Changing side chains in a nanobody directed at YkoU

The target is the putative ATP-dependent DNA ligase YkoU from Legionella sainthelensi, possibly a single domain of it.

Target sequence: MHEIKFDGYRIIAFIHDKKIHLKTRNNNDWTNYLLSIEQAIKKLSLQRVILDGELVLLDKHGYSDFQLLQNTIKVNANAPYVYYIFDILYYDQFDLRSLPLLKRKQILKELLAGGNKTLR

Starting nanobody, numbered sequentially along the chain: QVQLVESGGGLVQAGGSLRLSCAASGSDSSISIAGWYRQAPGKQRDFLAVIILDIFIKYADSVKGRFTISRDNAKNTAYLQMNSLKVEDTAVYYCAARLGRDARKLYWGQGTQVTVSS

Here is the predicted structure of the unmutated complex.
């Protein structure tokens, strides 16, 4: 078992220079609901990257709480969402999916190094 | 202050070779991701090659088989070995790099001129 499972929404982050789109599995654009995540991604200064991850809200004990997430989404875009990123699909127009998942996770770890409470 | 400094450009006859270097200074971290690009007068900047952690390497079709990207972590330097040069390879060559674990900055070099004469 190589992946942590969380109760949340699968979100794909499309990063193209200063434009960020946060889309659900069904291709619904949730960017305006997730301003705290958008701001955290902007600080990474990535040019062209596609990330795959899980959007959650954590309770006071650090566990994901899906009902809290459901009740907060579309109501508070600045809530302290956490985006657990488990894959990188594209970097600078390069399709990384030809690499084994372990190698993509190595690249992802380097891109996210330095610690971040919002992007994990 | 972090800087990328390109070197190794110059004038070379068609069929010849050059090795470009891109040295990073001003950081405790080494180059983790490096790319090479070029721009001829009046044209857009073209991608040539990328190396990511020695894990992923890709070349533009126009240079595949003639150009080789590499990096030397100990010297904090990325390289572009250019063989079988053609007149159409004439351009200003740029490197771009990310250093260490800090993904927040993409650094660009100032460019180095490569001129291939027939």
């Amino acid at each position: 078992m190589h992946e942590i499972k969380f109760d949340g929404y699968r979100i794909i982050a499309f990063i193209h220079d200063k434009k960020i789109h946060l889309k659900t599995r069904n291709n619904n654009d949730w960017t305006n609901y997730l301003l705290s995540i958008e701001q955290a991604i902007k600080k990474l200064s990535l040019q062209r990257v596609i990330l795959d991850g899980e959007l959650v809200l954590l309770d006071k004990h650090g566990y994901s709480d899906f009902q809290l997430l459901q009740n907060t989404i579309k109501v508070n875009a600045n809530a302290p969402y956490v985006y657990y990123i488990f894959d990188i699909l594209y970097y600078d127009q390069f399709d990384l999916r030809s690499l084994p998942l372990l190698k993509r996770k190595q690249i992802l770890k380097e891109l996210l190094a330095g610690g971040n409470k919002t992007l994990r | 202050q972090v800087q990328l400094v390109e070197s190794g450009g110059g004038l070379v006859q068609a069929g010849g070779s050059l090795r470009l270097s891109c040295a990073a200074s001003g950081s405790d971290s080494s180059i983790s991701i490096a790319g090479w690009y070029r721009q001829a007068p009046g044209k857009q900047r073209d991608f040539l090659a990328v190396i990511i952690l020695d894990i992923f390497i890709k070349y533009a079709d126009s240079v595949k088989g003639r150009f080789t990207i590499s990096r030397d972590n100990a010297k904090n330097t990325a390289y572009l070995q250019m063989n079988s040069l053609k007149v159409e390879d004439t351009a200003v060559y740029y490197c771009a790099a990310r250093l260490g674990r800090d993904a927040r900055k993409l650094y660009w070099g100032q460019g180095t001129q490569v001129t291939v004469s027939s």

All structures and outcomes here are computed rather than measured, with each verdict resting on how a predicted interface is rated.

The starting nanobody serves as the reference, and the first variant makes the change I55V in CDR2. The binder's Ile55 lies against the target's loop residue Leu99 and helix residues Lys103 and Gln106. The modelled interface holds about level, so the reference stays. Val55 keeps Lys103 and meets Ile107 in place of Leu99 and Gln106, while the binder's Leu53 picks up Gln106. Valine is a carbon smaller than isoleucine but is also nonpolar and branched close to the backbone, which probably lets it do much the same job.

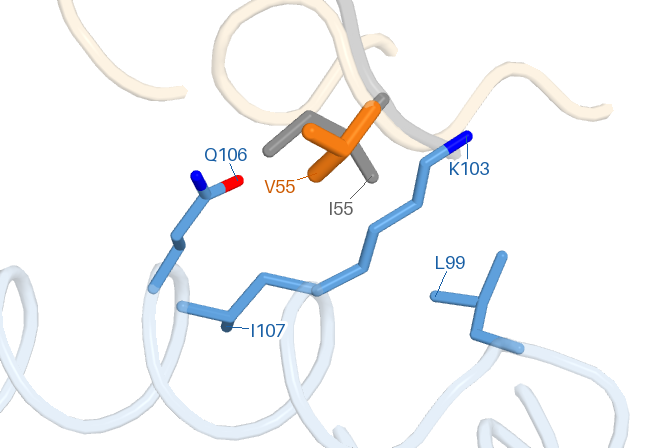
The change I55V beside target Leu99, Lys103, Gln106 and Ile107, with the old side chain in gray, the new one in orange and target residues in blue. These views use one predicted model apiece and draw its polar contacts as dashes; the discussion ignores those that don't recur across predictions.

The change K58F concerns a CDR2 lysine that rests on Phe94, in a target loop. With phenylalanine here the modelled interface deteriorates, and the variant is set aside. The prediction cannot place it reliably, so there are no new contacts to read. Pairing two aromatic rings may seem attractive, but the binder's Phe47, Val50 and Phe56 already surround that target residue, and there may be room only for a slender, flexible chain.

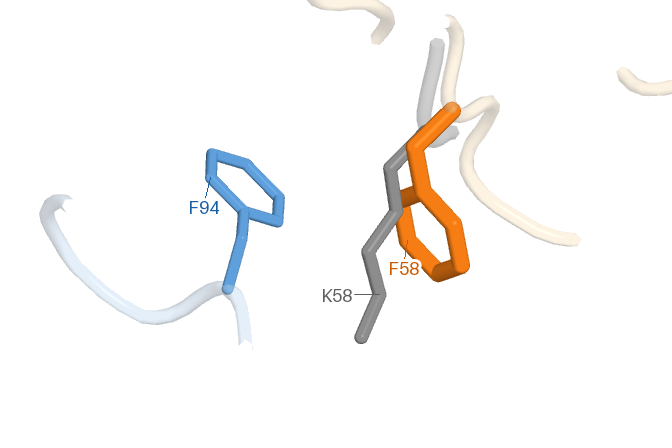
The change K58F beside target Phe94.

In CDR3, R98Y replaces an arginine that forms a hydrogen bond with Tyr91 on a target strand. The modelled interface deteriorates, and no dependable arrangement of the two proteins emerges. Tyrosine can also form hydrogen bonds, but its rigid ring probably cannot put a donor where arginine does, and it lacks the positive charge. Arg98 is retained.

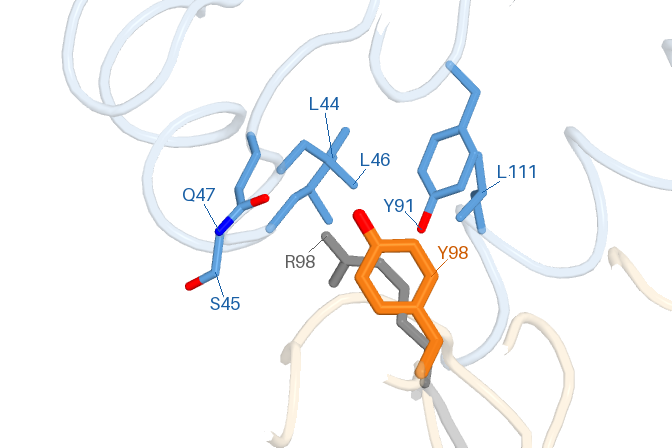
The change R98Y, laid onto the earlier design's pose, with target Leu44, Ser45, Leu46, Gln47, Tyr91 and Leu111.

The next variant, F56W, enlarges a CDR2 ring that sits against the target's Phe94, Leu96 and Leu99. This makes the modelled interface deteriorate and leaves the nanobody's position uncertain. These nonpolar loop residues appear to suit a phenyl ring, whereas tryptophan's wider indole may not fit among them. The reference keeps Phe56.

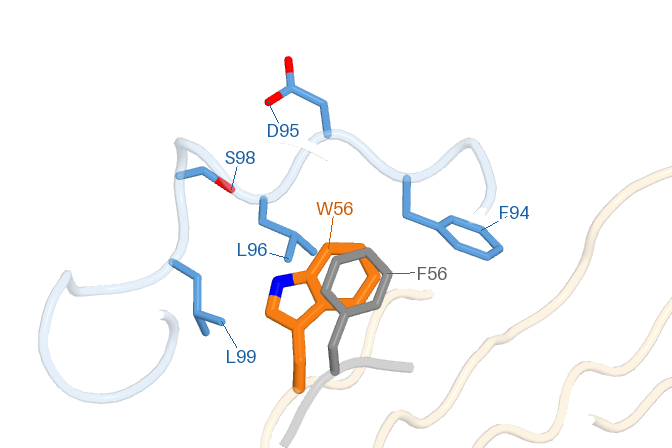
The change F56W with target Phe94, Asp95, Leu96, Ser98 and Leu99.

With I55M, the binder isoleucine that touches the target's Leu99, Lys103 and Gln106 becomes methionine. The modelled interface deteriorates, with no convincing docked structure, and the change is dropped. Methionine is nonpolar too, but longer, unbranched and more flexible. Since valine is tolerated, the position seems to depend on a compact, branched shape as well as on hydrophobicity.

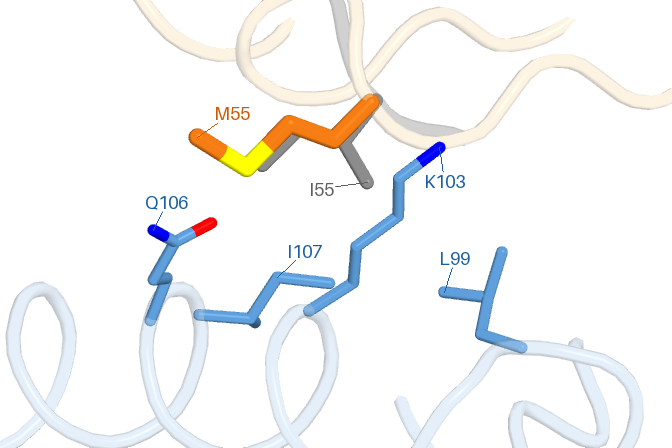
The change I55M with target Leu99, Lys103, Gln106 and Ile107.

Two CDR2 changes come together in L53E and I55Q. The binder's Leu53 lies on Ile107 and Glu110 of the target helix, while its Ile55 covers the target's Leu99, Lys103 and Gln106. For this pair the modelled interface deteriorates, and the complex is too uncertain to interpret. Both changes put polar groups where hydrocarbon lay, and the new glutamate might be repelled by the target's Glu110, but their effects cannot be separated. Neither is kept.

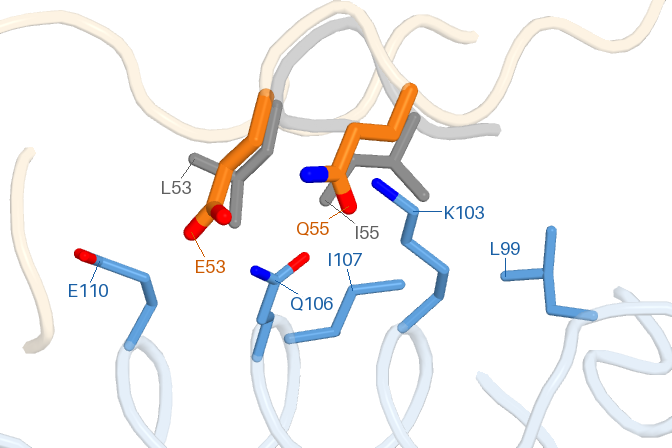
The changes L53E and I55Q, laid onto the earlier design's pose, with target Leu99, Lys103, Gln106, Ile107 and Glu110.

The single change L53Q puts a neutral amide in place of the leucine that touches the target's Ile107 and Glu110. Here the modelled interface deteriorates as well, without a trustworthy placement, so Leu53 stays. A negative charge is thus not needed to upset this position. An amide held against the target's Ile107 would give up hydrogen bonds to water with little in return, which suggests a need for a nonpolar side chain.

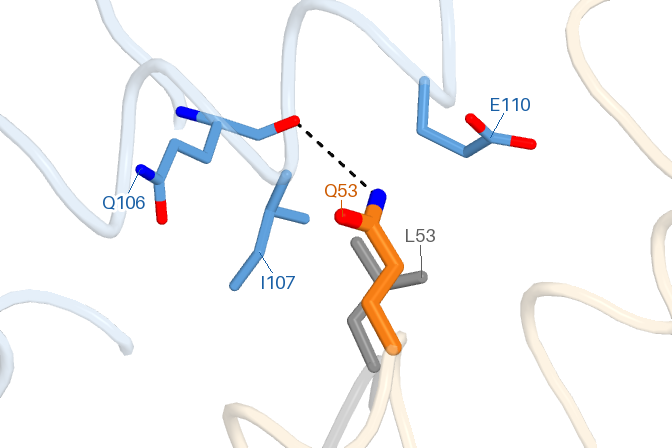
The change L53Q with target Gln106, Ile107 and Glu110.

In CDR1, I33M alters an isoleucine that leans on the target's Tyr91. The modelled interface improves greatly, and this variant becomes the reference. Met33 touches the same tyrosine, but the nanobody shifts on the target. Its Ile55 gains the target's Ile107, its Arg104 moves from the target's Leu44 to Ser45, and its Lys58 leaves the target's Phe94. Methionine's flexible, sulfur-containing chain often lies well against aromatic rings and may let the whole binder settle more comfortably, although the contacts alone do not explain so large a gain.

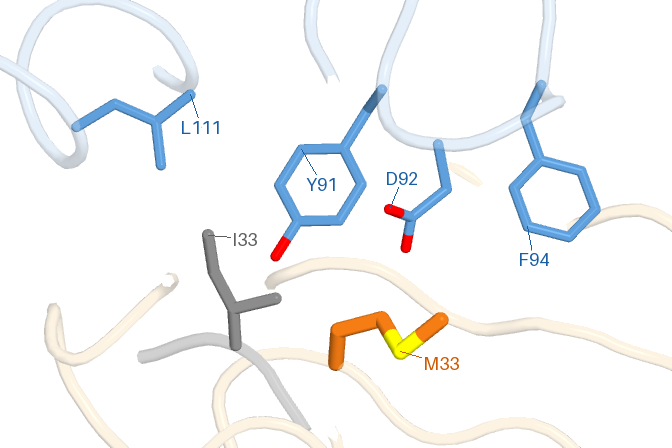
The change I33M with target Tyr91, Asp92, Phe94 and Leu111.

On this background, L53F substitutes an aromatic ring for the leucine lying on the target's Ile107 and Glu110. The modelled interface improves, and the reference now carries both Met33 and Phe53. The ring keeps the leucine's partners and extends to the target's Leu111, while the binder's Arg101 gains a hydrogen bond to the backbone of target Ala113. A broader nonpolar face probably covers this stretch of helix more fully.

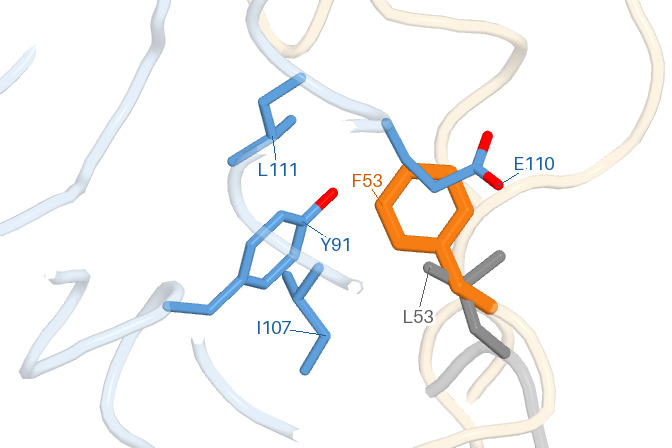
The change L53F with target Tyr91, Ile107, Glu110 and Leu111.

The following variant combines F53L with I55V. In the reference, Phe53 touches the target's Ile107, Glu110 and Leu111, and Ile55 touches the target's Lys103, Gln106 and Ile107. The modelled interface deteriorates sharply, and both changes are discarded. Leu53 falls short of the target's Leu111, and Val55 lets go of its Gln106. Elsewhere the binder's Ile52 gains target Ile107, but its Arg98 no longer rests on target Tyr91. Although valine made little difference in the starting design, shrinking two neighbors at once may leave the helix too thinly covered.

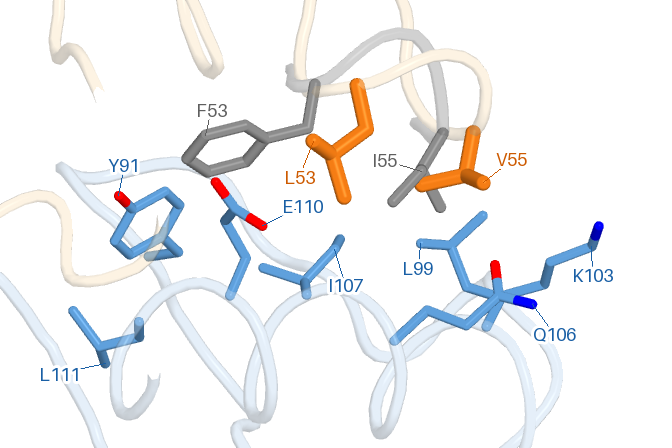
The changes F53L and I55V with target Tyr91, Leu99, Lys103, Gln106, Ile107, Glu110 and Leu111.

The change F53D puts aspartate where the ring meets the target's Ile107, Glu110 and Leu111. A large deterioration of the modelled interface follows, and the nanobody finds no reliable position. The short carboxylate would leave nonpolar surface uncovered and bring negative charge near the target's Glu110, both plausible penalties. Phe53 remains in the reference.

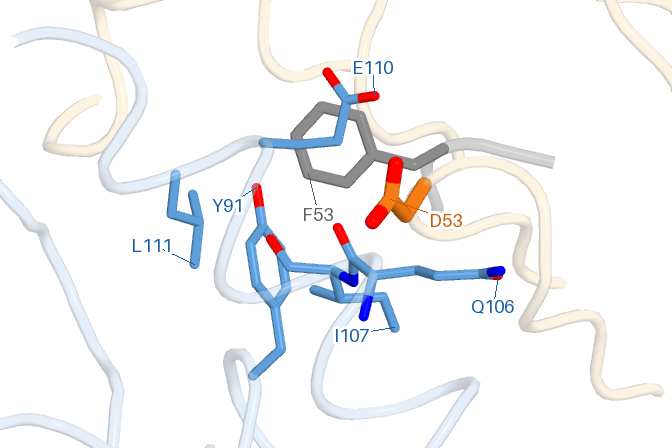
The change F53D, laid onto the earlier design's pose, with target Tyr91, Gln106, Ile107, Glu110 and Leu111.

In CDR3, G100R and R104Q are made together. The binder's Gly100 has no consistent partner, while its Arg104 touches the target's Ser45 and makes a backbone hydrogen bond with target Gln47. The modelled interface improves, and both changes enter the reference. Arg100 forms a salt bridge with the target's Glu110, and Gln104 lies against the target's Ser45 and Leu46. The binder's Arg101 meanwhile loses its hold on target Ala113. The new charge pair is an appealing explanation, but neither change is tested alone, so the gain belongs to the two together.

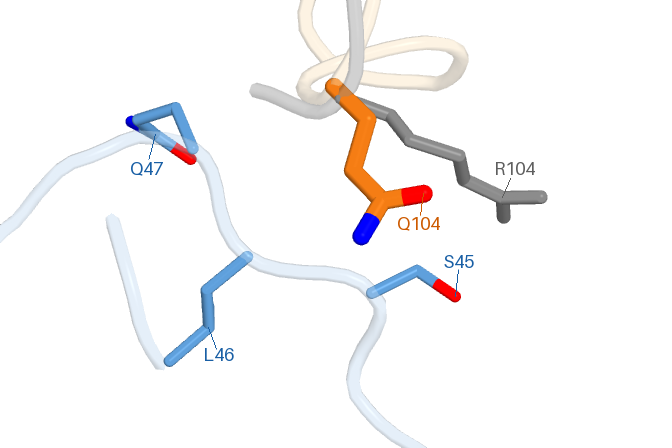
The change R104Q with target Ser45, Leu46 and Gln47.

Next, F53W enlarges the binder ring, which in the present reference rests on the target's Ile107 and Glu110. The modelled interface deteriorates markedly, and the change is rejected. Yet Trp53 keeps both partners and also reaches the target's Tyr91 and Leu111, while the binder's Arg98 adds a hydrogen bond to target Gln47. These contacts do not account for the loss. The indole may crowd the site, since touching more residues need not mean fitting them better.

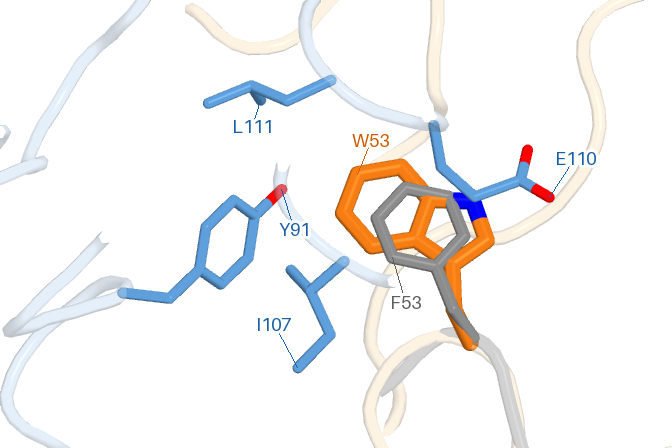
The change F53W with target Tyr91, Ile107, Glu110 and Leu111.

The change R98P removes a CDR3 arginine that now lies along the target's Gln47 and Tyr91 and forms a salt bridge with its Asp92. With proline, the modelled interface deteriorates severely, so the arginine stays. Pro98 makes no lasting contact, and the salt bridge between binder Arg100 and target Glu110 also disappears, although the binder's Met33 gains target Asp92. Beyond removing reach and charge, proline restricts the backbone and may reshape CDR3, which would explain a loss two residues away.

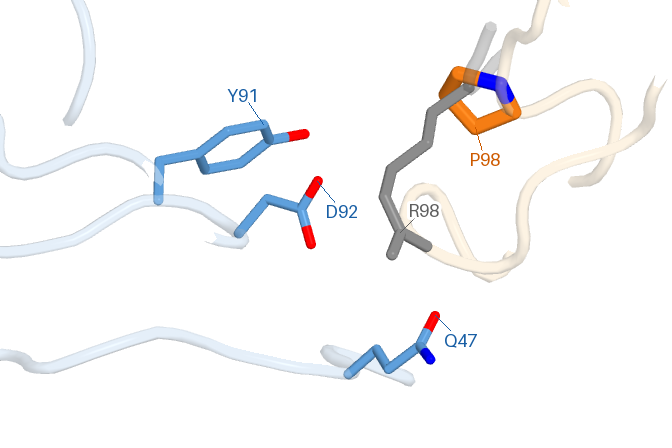
The change R98P with target Gln47, Tyr91 and Asp92.

Another variant pairs F53G with R98Q, replacing the ring on the target's Ile107 and Glu110 and the arginine that engages its Gln47, Tyr91 and Asp92. The modelled interface deteriorates steeply, no credible complex is predicted, and the reference is unchanged. Glycine offers no side chain to the helix, and glutamine cannot form a salt bridge. Either loss could matter, and this variant does not distinguish them.

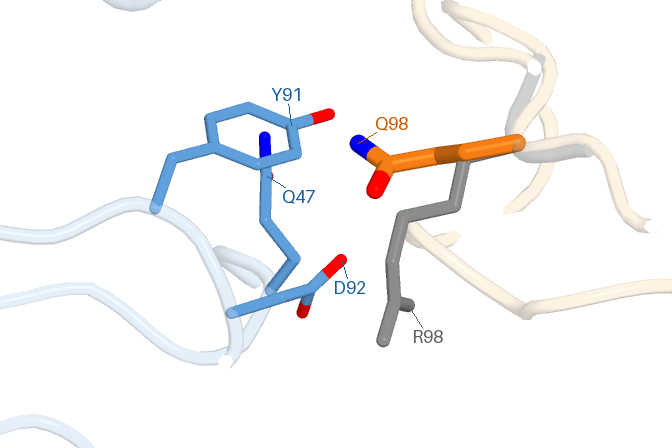
The change R98Q, laid onto the earlier design's pose, with target Gln47, Tyr91 and Asp92.

The change A103G deletes the methyl group of a CDR3 alanine that only grazes the target's Ser45 and Gln47. The modelled interface is essentially unchanged, and the reference keeps its alanine. Gly103 brushes the same residues just as lightly, suggesting that the methyl group contributes little.

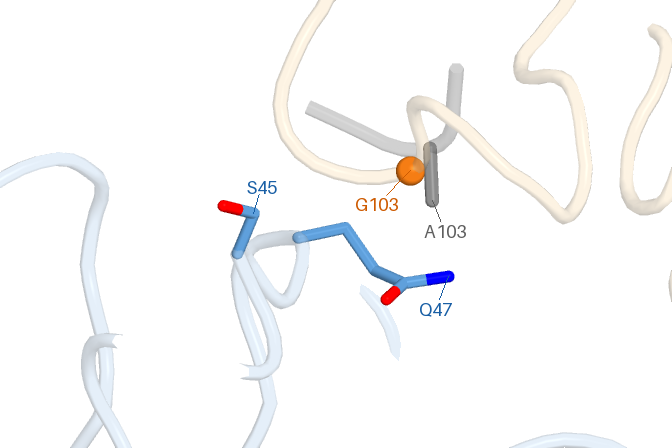
The change A103G with target Ser45 and Gln47.

The best design overall carries I33M, L53F, G100R and R104Q. Its modelled interface is greatly improved over that of the starting nanobody and is predicted with confidence.

Final sequence: QVQLVESGGGLVQAGGSLRLSCAASGSDSSISMAGWYRQAPGKQRDFLAVIIFDIFIKYADSVKGRFTISRDNAKNTAYLQMNSLKVEDTAVYYCAARLRRDAQKLYWGQGTQVTVSS

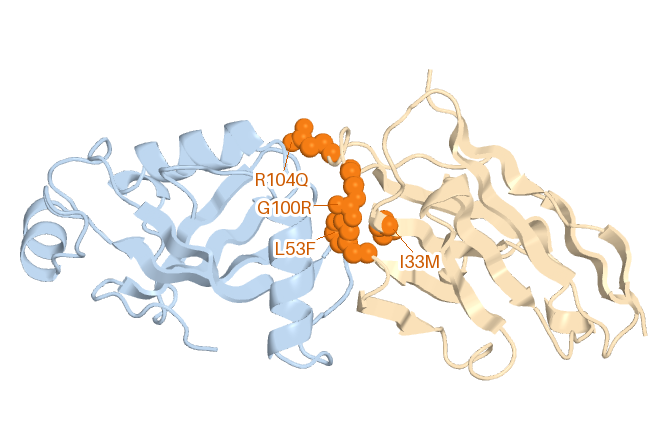
The whole final complex, with the target in pale blue, the binder in pale orange and the side chains that differ from the start as orange spheres.

For this target, the predictions favor closely fitted nonpolar side chains supported by positive charges in CDR3. The target's Tyr91 is met by binder Ile52 and by position 33, where methionine does much better than isoleucine. The target loop bearing Phe94, Leu96 and Leu99 takes the binder's Phe56, with Phe47 and Val50 also resting on target Phe94. The target helix from Lys103 to Leu111 prefers phenylalanine at binder position 53 and a compact, branched residue at 55, most safely isoleucine. Arginine is favored at binder position 98, where it reaches target Tyr91 and Asp92. The binder's Arg100, facing target Glu110, and Gln104, against target Ser45 and Leu46, are supported as a pair, while binder position 103 accepts alanine or glycine.

In the binder, the predictions argue against polar or acidic residues at 53, tryptophan at 53 or 56, methionine at 55, phenylalanine at 58, tyrosine or proline at 98, and shrinking 53 and 55 together.